Side-chain swaps in a nanobody designed against a Flavobacterium endonuclease

The starting design is a 123-residue nanobody (VHH) that sits against its target, an endonuclease from Flavobacterium, mainly through its CDR2 and CDR3 loops. Every structure here is computed, and every effect on binding is a judgment drawn from how a structure prediction model scores the interface, with nothing measured.

Target sequence: MFQTVGEHNYFVYILTNKSKSVLYIGFTTNLKDRLHFHQNQEAHSKSFTARYNCFYLIYWEHYTDVQLAIDRETQLKKWSRIKKDDLINKINPDWRFLNEEI

Starting nanobody: QVQLVESGGGLVQAGGSLRLSCAASESISSFFNMGWFRQAPGPEREFVATIFMFDGSTYYRNSVKGRFTISRDNAKNTVYLQMNNMKPEDTAVYYCAATTRGYIDNRKYFSYWGQGTQVTVSS

In silico complex, binder last:
């Protein structure tokens, strides 16, 4: 499979719940659709985001290279909670929910 | 207003090395991501390498991995590109660029650009 260069859209993102106690790291090719999916999951869904009501976008990165995005998602998942908090505190210090801004 | 100024370009033989510098007029720690794009005759500017200002994580175009190294010196407000084992296909104008948003490799969303420096790799 050839890796596509240029106008492709890959996102690595972080969601949280309303109380900001839980973080979820995800990867998608369409962030708006993916946020809609997270918010509208069926009641019987066993996904992490449905179980913890983790629907609120607080951080994102955009790539055109899929392998860079996959590698980054893997890296972020290995970070301590403290390091993830430090990133969010620097980039989005008010921990604003960004869902309507994308 | 932010200014980015590249230096270090020139002529090098295949297999050789060059080091590019990009000096910023303001603190580079205020950017989200900063790095290098290049333009050969004809094609659009292509991503080469960027560095994430939060923790120094680096990102490379696949064709330069292992040959090029991006680095920074916050005290000098400078980002560097060390280019080793250079090939004729690396011939291009190299541009320093920066963004304040969460974009890693998409040239469309880098808001700050230098003037470019010519790099020519001869056989």
């Amino acid at each position: 499979m050839f890796q596509t260069v240029g106008e492709h859209n890959y996102f690595v993102y972080i969601l949280t719940n309303k109380s900001k106690s839980v973080l979820y790291i995800g990867f998608t090719t369409n962030l708006k659709d993916r946020l809609h999916f997270h918010q509208n999951q069926e009641a019987h869904s066993k996904s992490f985001t449905a179980r913890y009501n983790c629907f609120y976008l607080i951080y994102w990165e955009h790539y055109t290279d899929v392998q860079l995005a996959i590698d980054r998602e893997t890296q972020l998942k290995k970070w301590s909670r403290i390091k993830k908090d430090d990133l969010i505190n620097k980039i989005n210090p008010d921990w604003r929910f960004l869902n309507e801004e994308i | 207003q932010v200014q980015l100024v590249e230096s270090g370009g020139g002529l090098v033989q295949a297999g050789g090395s060059l080091r590019l510098s990009c000096a910023a007029s303001e603190s580079i720690s205020s950017f989200f991501n900063m790095g290098w794009f290049r333009q050969a005759p004809g094609p659009e500017r292509e991503f080469v390498a960027t560095i994430f200002m939060f923790d120094g994580s680096t990102y490379y175009r696949n064709s330069v991995k292992g040959r090029f190294t991006i680095s920074r010196d916050n005290a000098k407000n400078t980002v560097y590109l060390q280019m080793n084992n250079m090939k004729p296909e690396d011939t291009a104008v190299y541009y320093c660029a920066a963004t304040t948003r969460g974009y890693i490799d998409n040239r469309k969303y880098f808001s700050y650009w230098g003037q470019g420096t010519q790099v020519t790799v001869s056989s």

Residues are numbered sequentially along each chain, not by an antibody scheme. CDR3 lies along a target strand, where the binder's Gly102 and Ile104 form backbone-to-backbone hydrogen bonds with target His62. Binder Tyr103 rests against target Trp60 and His62, while binder Asp105 hydrogen-bonds to the loop that follows. In CDR2, Phe52, Phe54, Asp55, Ser57 and Tyr59 face a largely helical surface that includes target Arg72, Gln75 and Leu87. Phe32 of CDR1 and Phe47 of the framework add further packing. Both chains have a Tyr59, so keep the two apart.

Round 1 makes the swaps F32V and F52V, and the variant ranks far lower than the start. Binder Phe32 had lain against target Tyr59, Glu61 and Ile91, and Phe52 against target Arg72 and Leu87. With valines, the model cannot place the nanobody reliably. Valine may be too short to reach these surfaces, though the blame cannot be divided between the swaps.

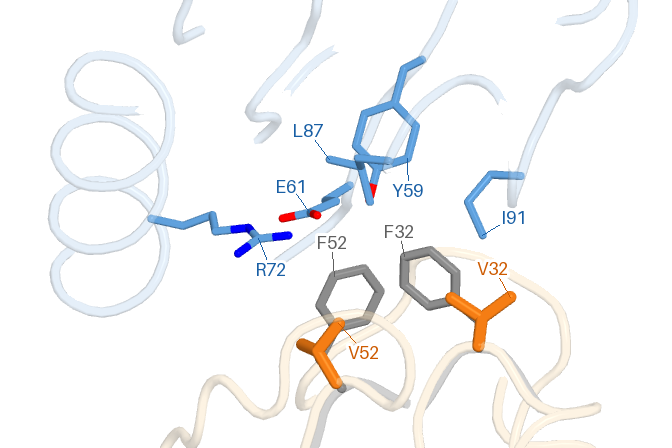
F32V and F52V near target Tyr59, Glu61, Arg72, Leu87 and Ile91, with old side chains gray, new ones orange and target residues blue. The close-ups each come from a single predicted structure, whose polar contacts are dashed; the text follows the consensus of the predictions, so the two can differ.

Round 2 pairs R101M with Y103L, giving a design much less likely to bind, by the model. Binder Arg101 had no consistent partner, whereas Tyr103 lay against target Trp60 and His62. No dependable pose remains. Losing an aromatic ring beside other rings is the likelier cause, but neither swap is tested alone.

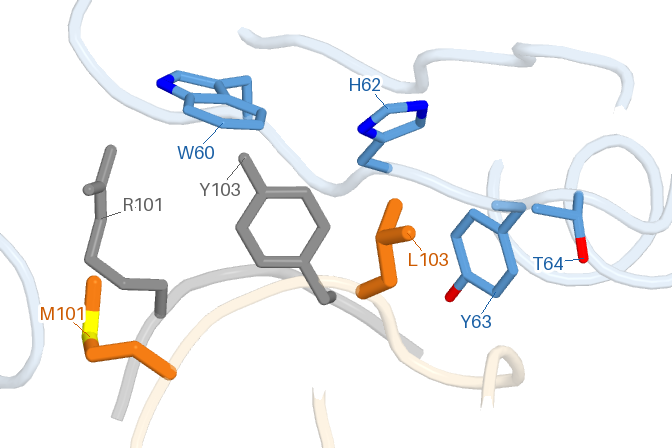
R101M and Y103L beside target Trp60, His62, Tyr63 and Thr64.

In round 3, G102R and Y103R together are far inferior by the score. Binder Gly102 had bonded to the backbone of target His62, with Tyr103 packed alongside, and now the placement is uncertain. Glycine lets backbones approach closely, so arginine may crowd that pairing just as the neighbouring ring is lost.

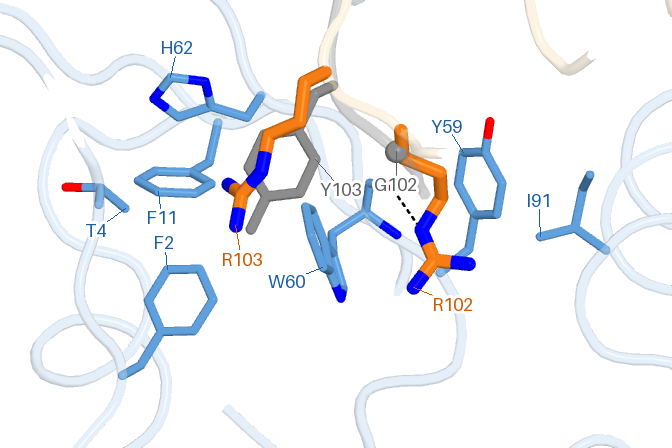
G102R and Y103R among target residues including Phe2, Trp60 and His62.

Round 4 tries F52E with N106Y and ranks far lower. Binder Phe52 had touched target Arg72 and Leu87, and Asn106 target Thr64. One might expect glutamate to pair with the arginine, but no convincing complex emerges. A charge near leucine could be costly, as could the bulk of the tyrosine.

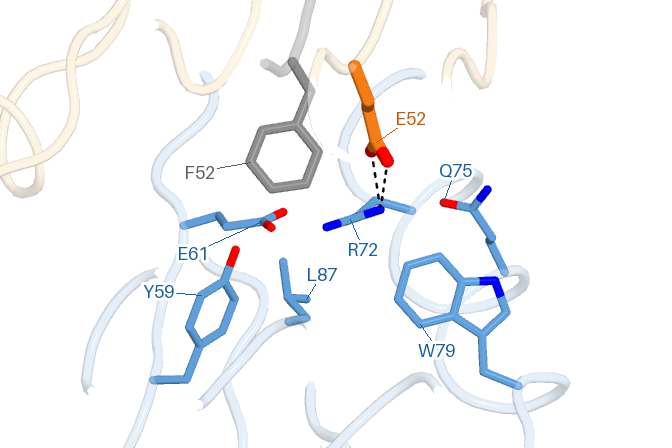
F52E with target residues including Glu61, Arg72 and Leu87.

Round 5 changes one residue, F54M, and the model finds binding much less likely. Binder Phe54 had spread across target Trp79, Lys83, Asp86, Leu87 and Lys90, and methionine leaves the nanobody without a settled position. In this version of CDR2, a flexible chain seems a poor substitute for a broad, rigid ring.

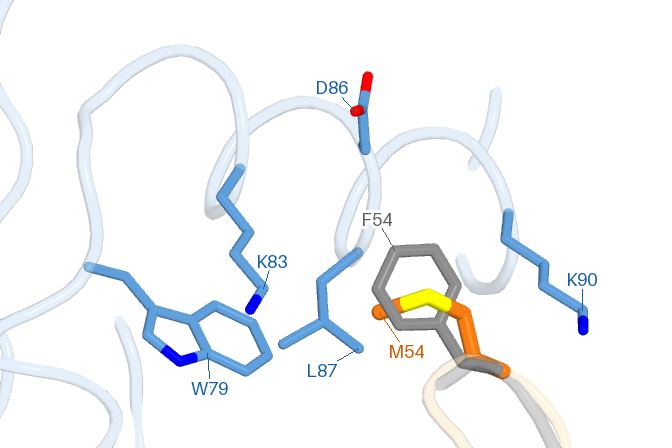
F54M beside target Trp79, Lys83, Asp86, Leu87 and Lys90.

Round 6 combines F32L and N106G, which rank lower than the start. Binder Leu32 keeps target Ile91 but gives up target Tyr59 and Glu61, and Gly106 only grazes target Thr64. Elsewhere, binder Tyr109 gains contact with target His62, while binder Asp55 loses its salt bridge to target Lys83. Thinner packing at either swapped site could explain the decline.

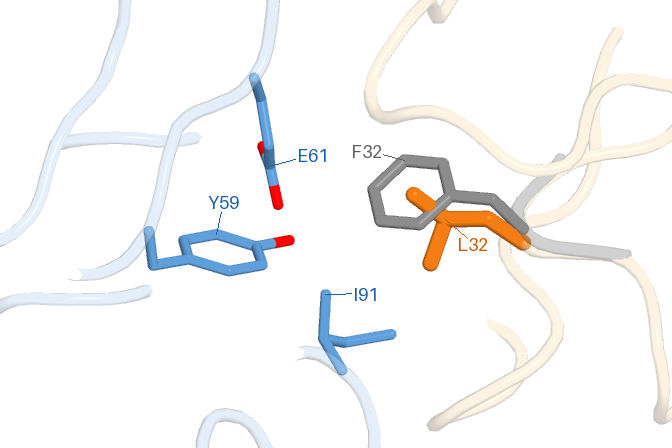
F32L beside target Tyr59, Glu61 and Ile91.

With F54L, round 7 is far inferior by the score. The binder's ring again leaves the patch around target Trp79 and Leu87, and the model has no firm answer for how the proteins meet. Leucine and methionine are both hydrophobic, so hydrophobicity alone appears insufficient here in the starting design.

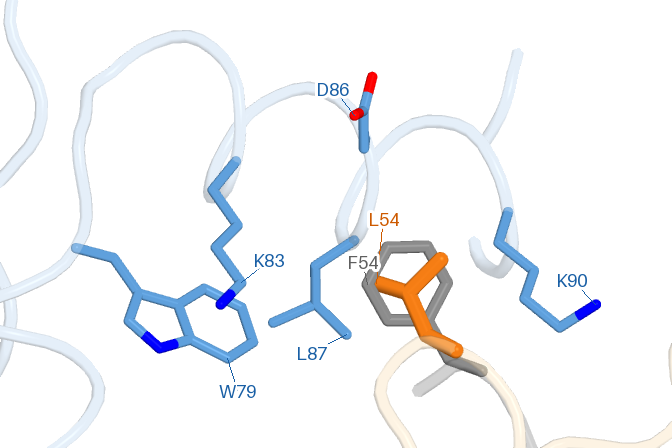
F54L with target Trp79, Lys83, Asp86, Leu87 and Lys90.

Round 8 makes D105S, and the design ranks far lower. Binder Asp105 had packed against target Tyr63 and Thr64, hydrogen-bonding to the Thr64 side chain and the backbone of Thr64 and Asp65. Serine yields no reliable pose. A carboxylate can accept hydrogen bonds from several directions, which a short hydroxyl group probably cannot reproduce.

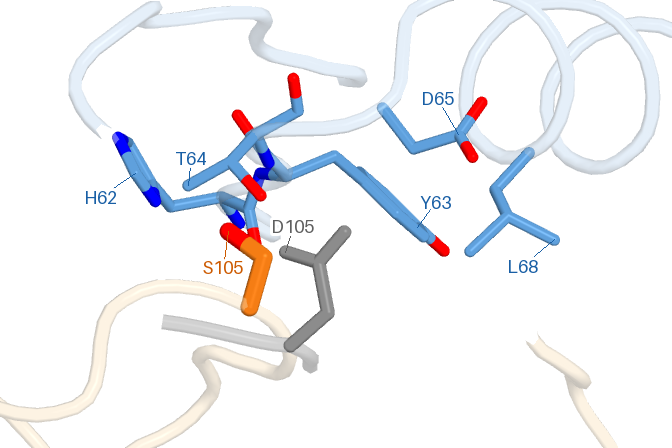
D105S laid onto the earlier design's pose, near target Tyr63, Thr64 and Asp65.

Round 9 brings F52L and S57T, and the design ranks higher than the start. Binder Leu52 only brushes target Tyr59, Glu61 and Arg72, while Thr57 hydrogen-bonds to target Arg72 where serine had reached Gln75. Binder Phe54 leaves target Trp79, Asp86 and Leu87, gaining Ile91 and a backbone hydrogen bond with Lys90. The benefit may lie in this resettling of CDR2, and neither swap can claim it alone. Both are carried forward in the best design so far.

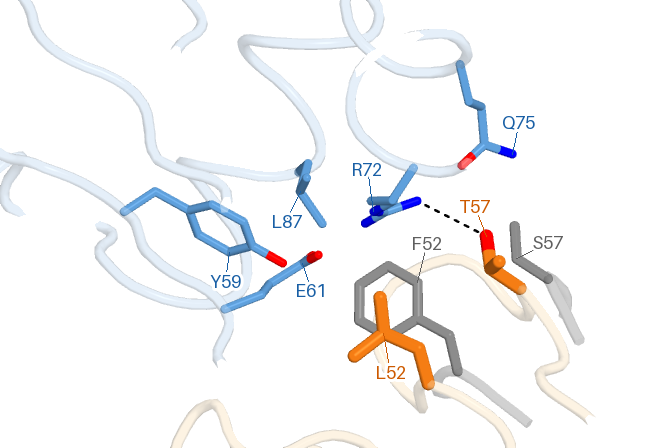
F52L and S57T near target Tyr59, Glu61, Arg72, Gln75 and Leu87.

Round 10 adds D105L and N106M to that design, making it much less likely to bind, by the model. Binder Asp105 and Asn106 had both met target Thr64, and without them the complex is poorly defined. Leucine's side chain cannot supply the aspartate's hydrogen bonds, an explanation consistent with round 8, though methionine may contribute.

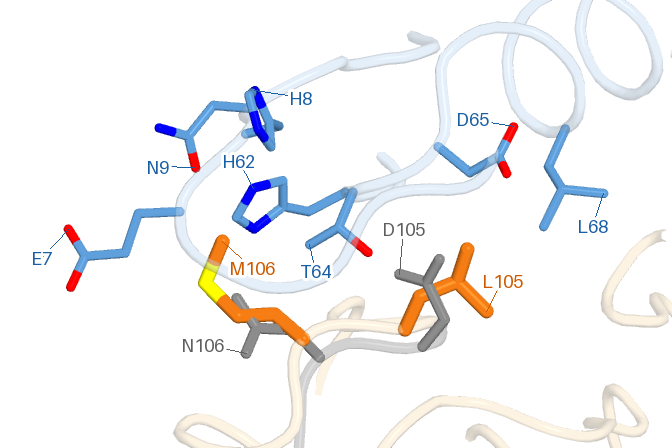
D105L and N106M with target residues including His62, Thr64 and Asp65.

K108W, in round 11, ranks far below the best design so far. Binder Lys108 had scarcely reached target Val5, and tryptophan now packs against it. Meanwhile binder Phe54 returns to its starting patch, losing target Ile91 and the backbone bond with Lys90, and binder Asp55 loses target Leu87. A local gain may thus be outweighed by changes in another loop.

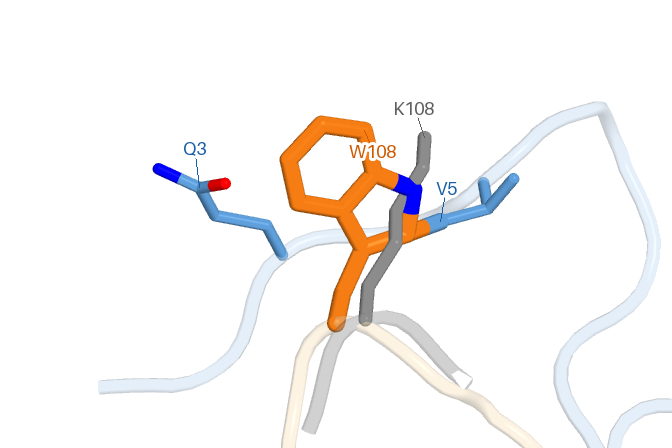
K108W beside target Gln3 and Val5.

Round 12 joins F54K to I104G, and the result is far inferior by the score. Binder Phe54 had met target Lys90 and Ile91, and Ile104 target His62 and Tyr63. The variant cannot be positioned with confidence. Lysine may be repelled by target Lys90, while glycine removes packing and may loosen the paired backbone.

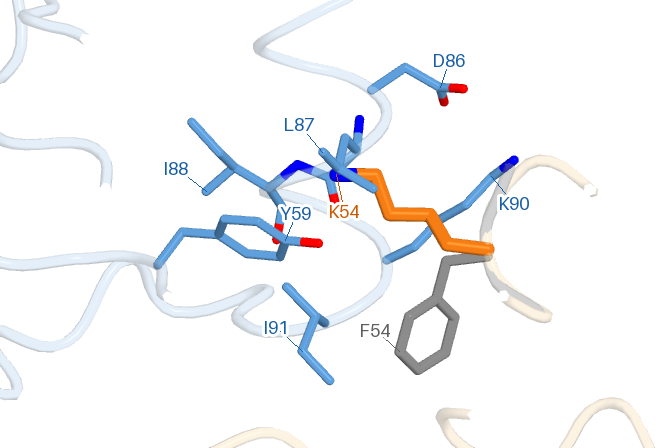
F54K laid onto the earlier design's pose, near target Leu87, Lys90 and Ile91.

Round 13 tests N106R, which the model rates much less likely to bind. Binder Arg106 touches target Thr64 as asparagine did, but the pose shifts, and binder Phe54 and Asp55 change partners as in round 11. The local contact does not explain the drop, although the longer chain may disturb how the whole nanobody sits.

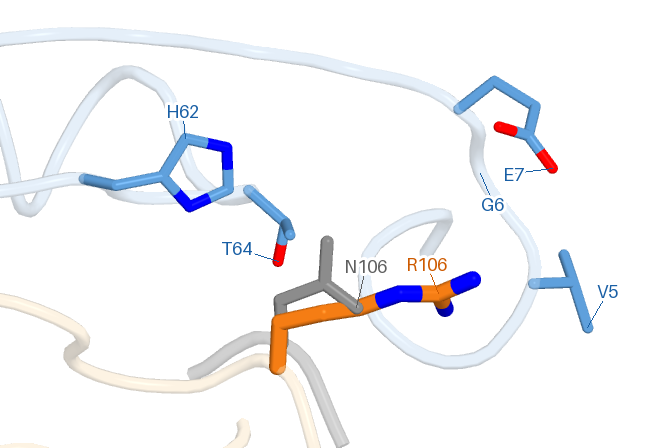
N106R near target Val5, Gly6, Glu7, His62 and Thr64.

Round 14 makes Y59W in the binder and is superior by the score. Tyrosine had hydrogen-bonded to target Tyr63 and Arg72 and packed against Tyr63 and Leu68. Tryptophan keeps these partners but lies against Arg72 instead of bonding to it, and its broad indole plausibly suits the arginine. Binder Phe54 regains target Asp86 and Leu87 but loses its backbone bond with Lys90, and binder Asp55 loses target Trp79 and a salt bridge to Arg72. Trp59 joins the best design so far.

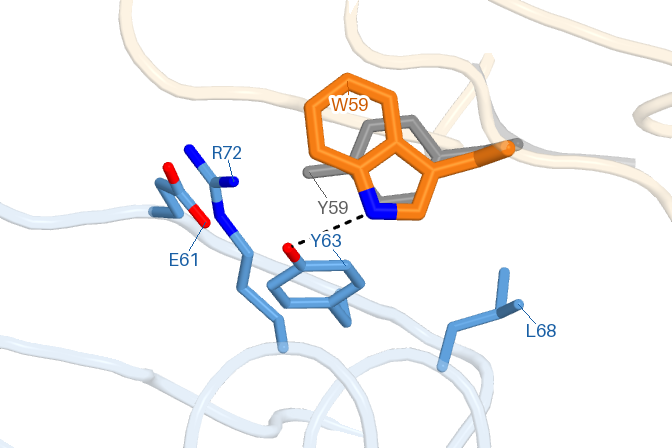
Y59W beside target Glu61, Tyr63, Leu68 and Arg72.

In round 15, F54Q and T57Q make the design more likely to bind, by the model. Binder Thr57 had by now only slight contact with target Arg72 and Gln75, whereas the longer Gln57 hydrogen-bonds to both and packs against Arg72. Binder Gln54 meets target Lys90 and Ile91, where the ring had covered Asp86, Leu87 and Lys90. Binder Leu52, Asp55 and Lys108 also gain contact with target Ile91, Leu87 and Glu7, respectively. The remodelled CDR2 may depend less on a ring at 54, though the swaps are not separated. Both are kept.

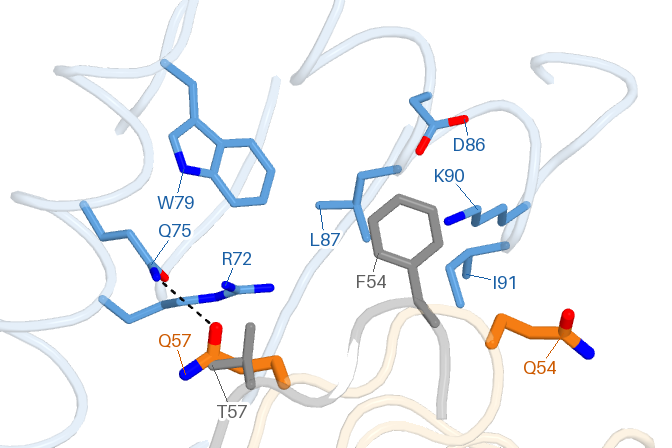
F54Q and T57Q with target residues including Arg72, Gln75, Lys90 and Ile91.

Round 16 tries Q54T, which ranks lower. Binder Thr54 stays against target Lys90 and adds a backbone hydrogen bond there, but no longer reaches Ile91. Binder Leu52 also loses target Ile91, and binder Gln57 loses its hydrogen bond to target Arg72, which now pairs with binder Asp55. Glutamine seems to support its neighbours' contacts better.

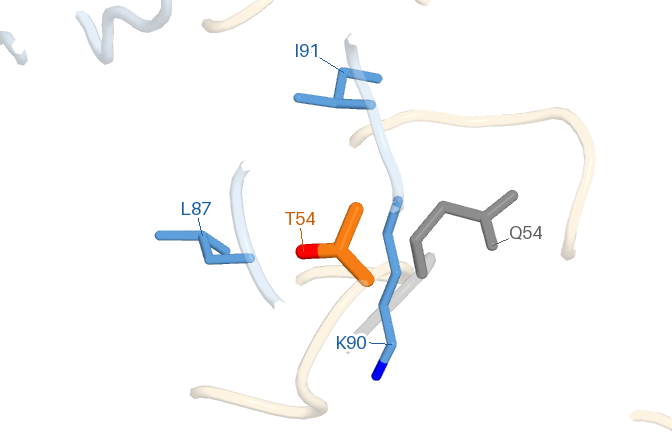
Q54T beside target Leu87, Lys90 and Ile91.

Round 17 makes I104L, and the variant is far inferior by the score. Binder Ile104 had packed against target Glu61 and Tyr63 while pairing with the backbone of His62. Its isomer gives no trustworthy pose. Isoleucine branches next to the backbone and favors an extended strand, so shape probably matters more than size here.

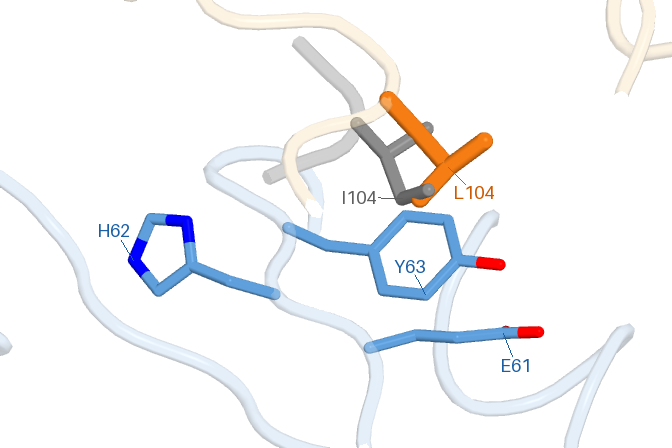
I104L beside target Glu61, His62 and Tyr63.

W59Y, in round 18, ranks lower than the best design so far. The restored tyrosine touches target Leu68 and hydrogen-bonds to Arg72 but no longer packs against it. Binder Gln57 loses its bond to that arginine, and binder Leu52 and Arg101 lose target Ile91 and Trp60, respectively. New polar contacts from binder Gln54 and Asp55 apparently do not compensate, which agrees with round 14.

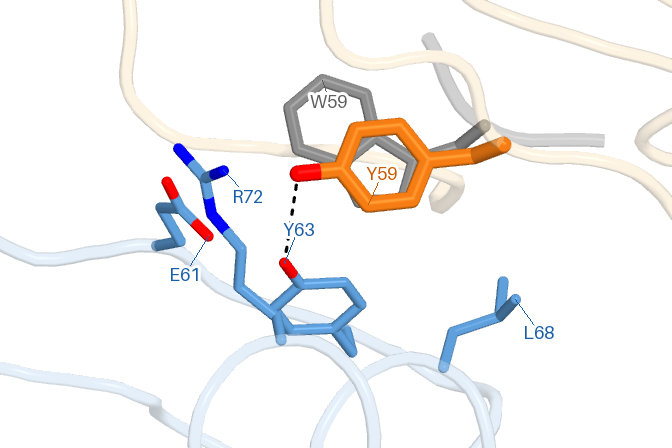
W59Y with target Glu61, Tyr63, Leu68 and Arg72.

Round 19 combines W59L and I104K, and by the model binding is much less likely. Binder Trp59 and Ile104 had both rested on target Tyr63, and the model now finds no clear arrangement. Leucine lacks the indole's breadth and lysine lacks isoleucine's branching, so either could be responsible.

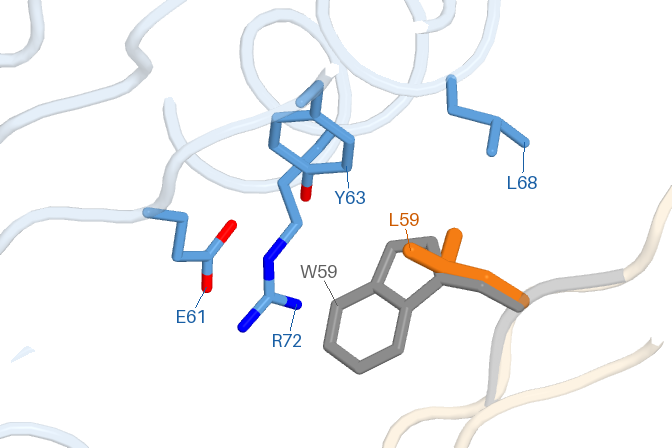
W59L laid onto the earlier design's pose, near target Glu61, Tyr63, Leu68 and Arg72.

The best design overall is that of round 15. It differs from the start by F52L, F54Q, S57Q and Y59W, ranks far higher, and has a confidently predicted interface.

Final nanobody: QVQLVESGGGLVQAGGSLRLSCAASESISSFFNMGWFRQAPGPEREFVATILMQDGQTWYRNSVKGRFTISRDNAKNTVYLQMNNMKPEDTAVYYCAATTRGYIDNRKYFSYWGQGTQVTVSS

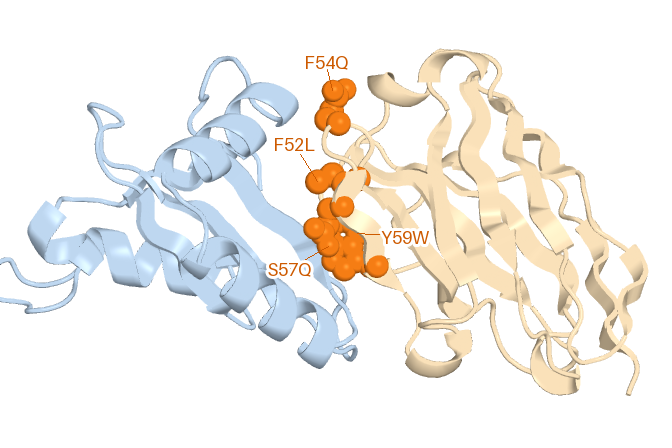
The whole final complex, with the target pale blue, the binder pale orange and side chains that differ from the start as orange spheres.

Against this target, the predictions favor a CDR3 that pairs its backbone with target His62. That means glycine at binder position 102, an aromatic ring at 103 against target Trp60 and His62, isoleucine at 104, and aspartate at 105 for the loop at target Thr64 and Asp65. Single swaps support the choices at 104 and 105, while those at 102 and 103 rest on paired swaps. Asparagine is preferred at 106, and lysine at 108, where it ends up in a salt bridge with target Glu7.

In CDR2, the predictions favor tryptophan at 59 against target Tyr63 and Arg72, along with a combination of a long polar glutamine at 57, reaching target Arg72 and Gln75, and Leu52 and Gln54, which join binder Phe32 around target Ile91. Position 54 appears to depend on its neighbours, since replacing its ring fares badly in the starting loop yet is accommodated in the remodelled one.

The predictions argue against reshaping binder Ile104, removing the carboxylate at 105, stripping the rings from 32 or 103, and adding bulk at 106 or 108. A new contact is favorable only when the rest of the modelled interface can afford it.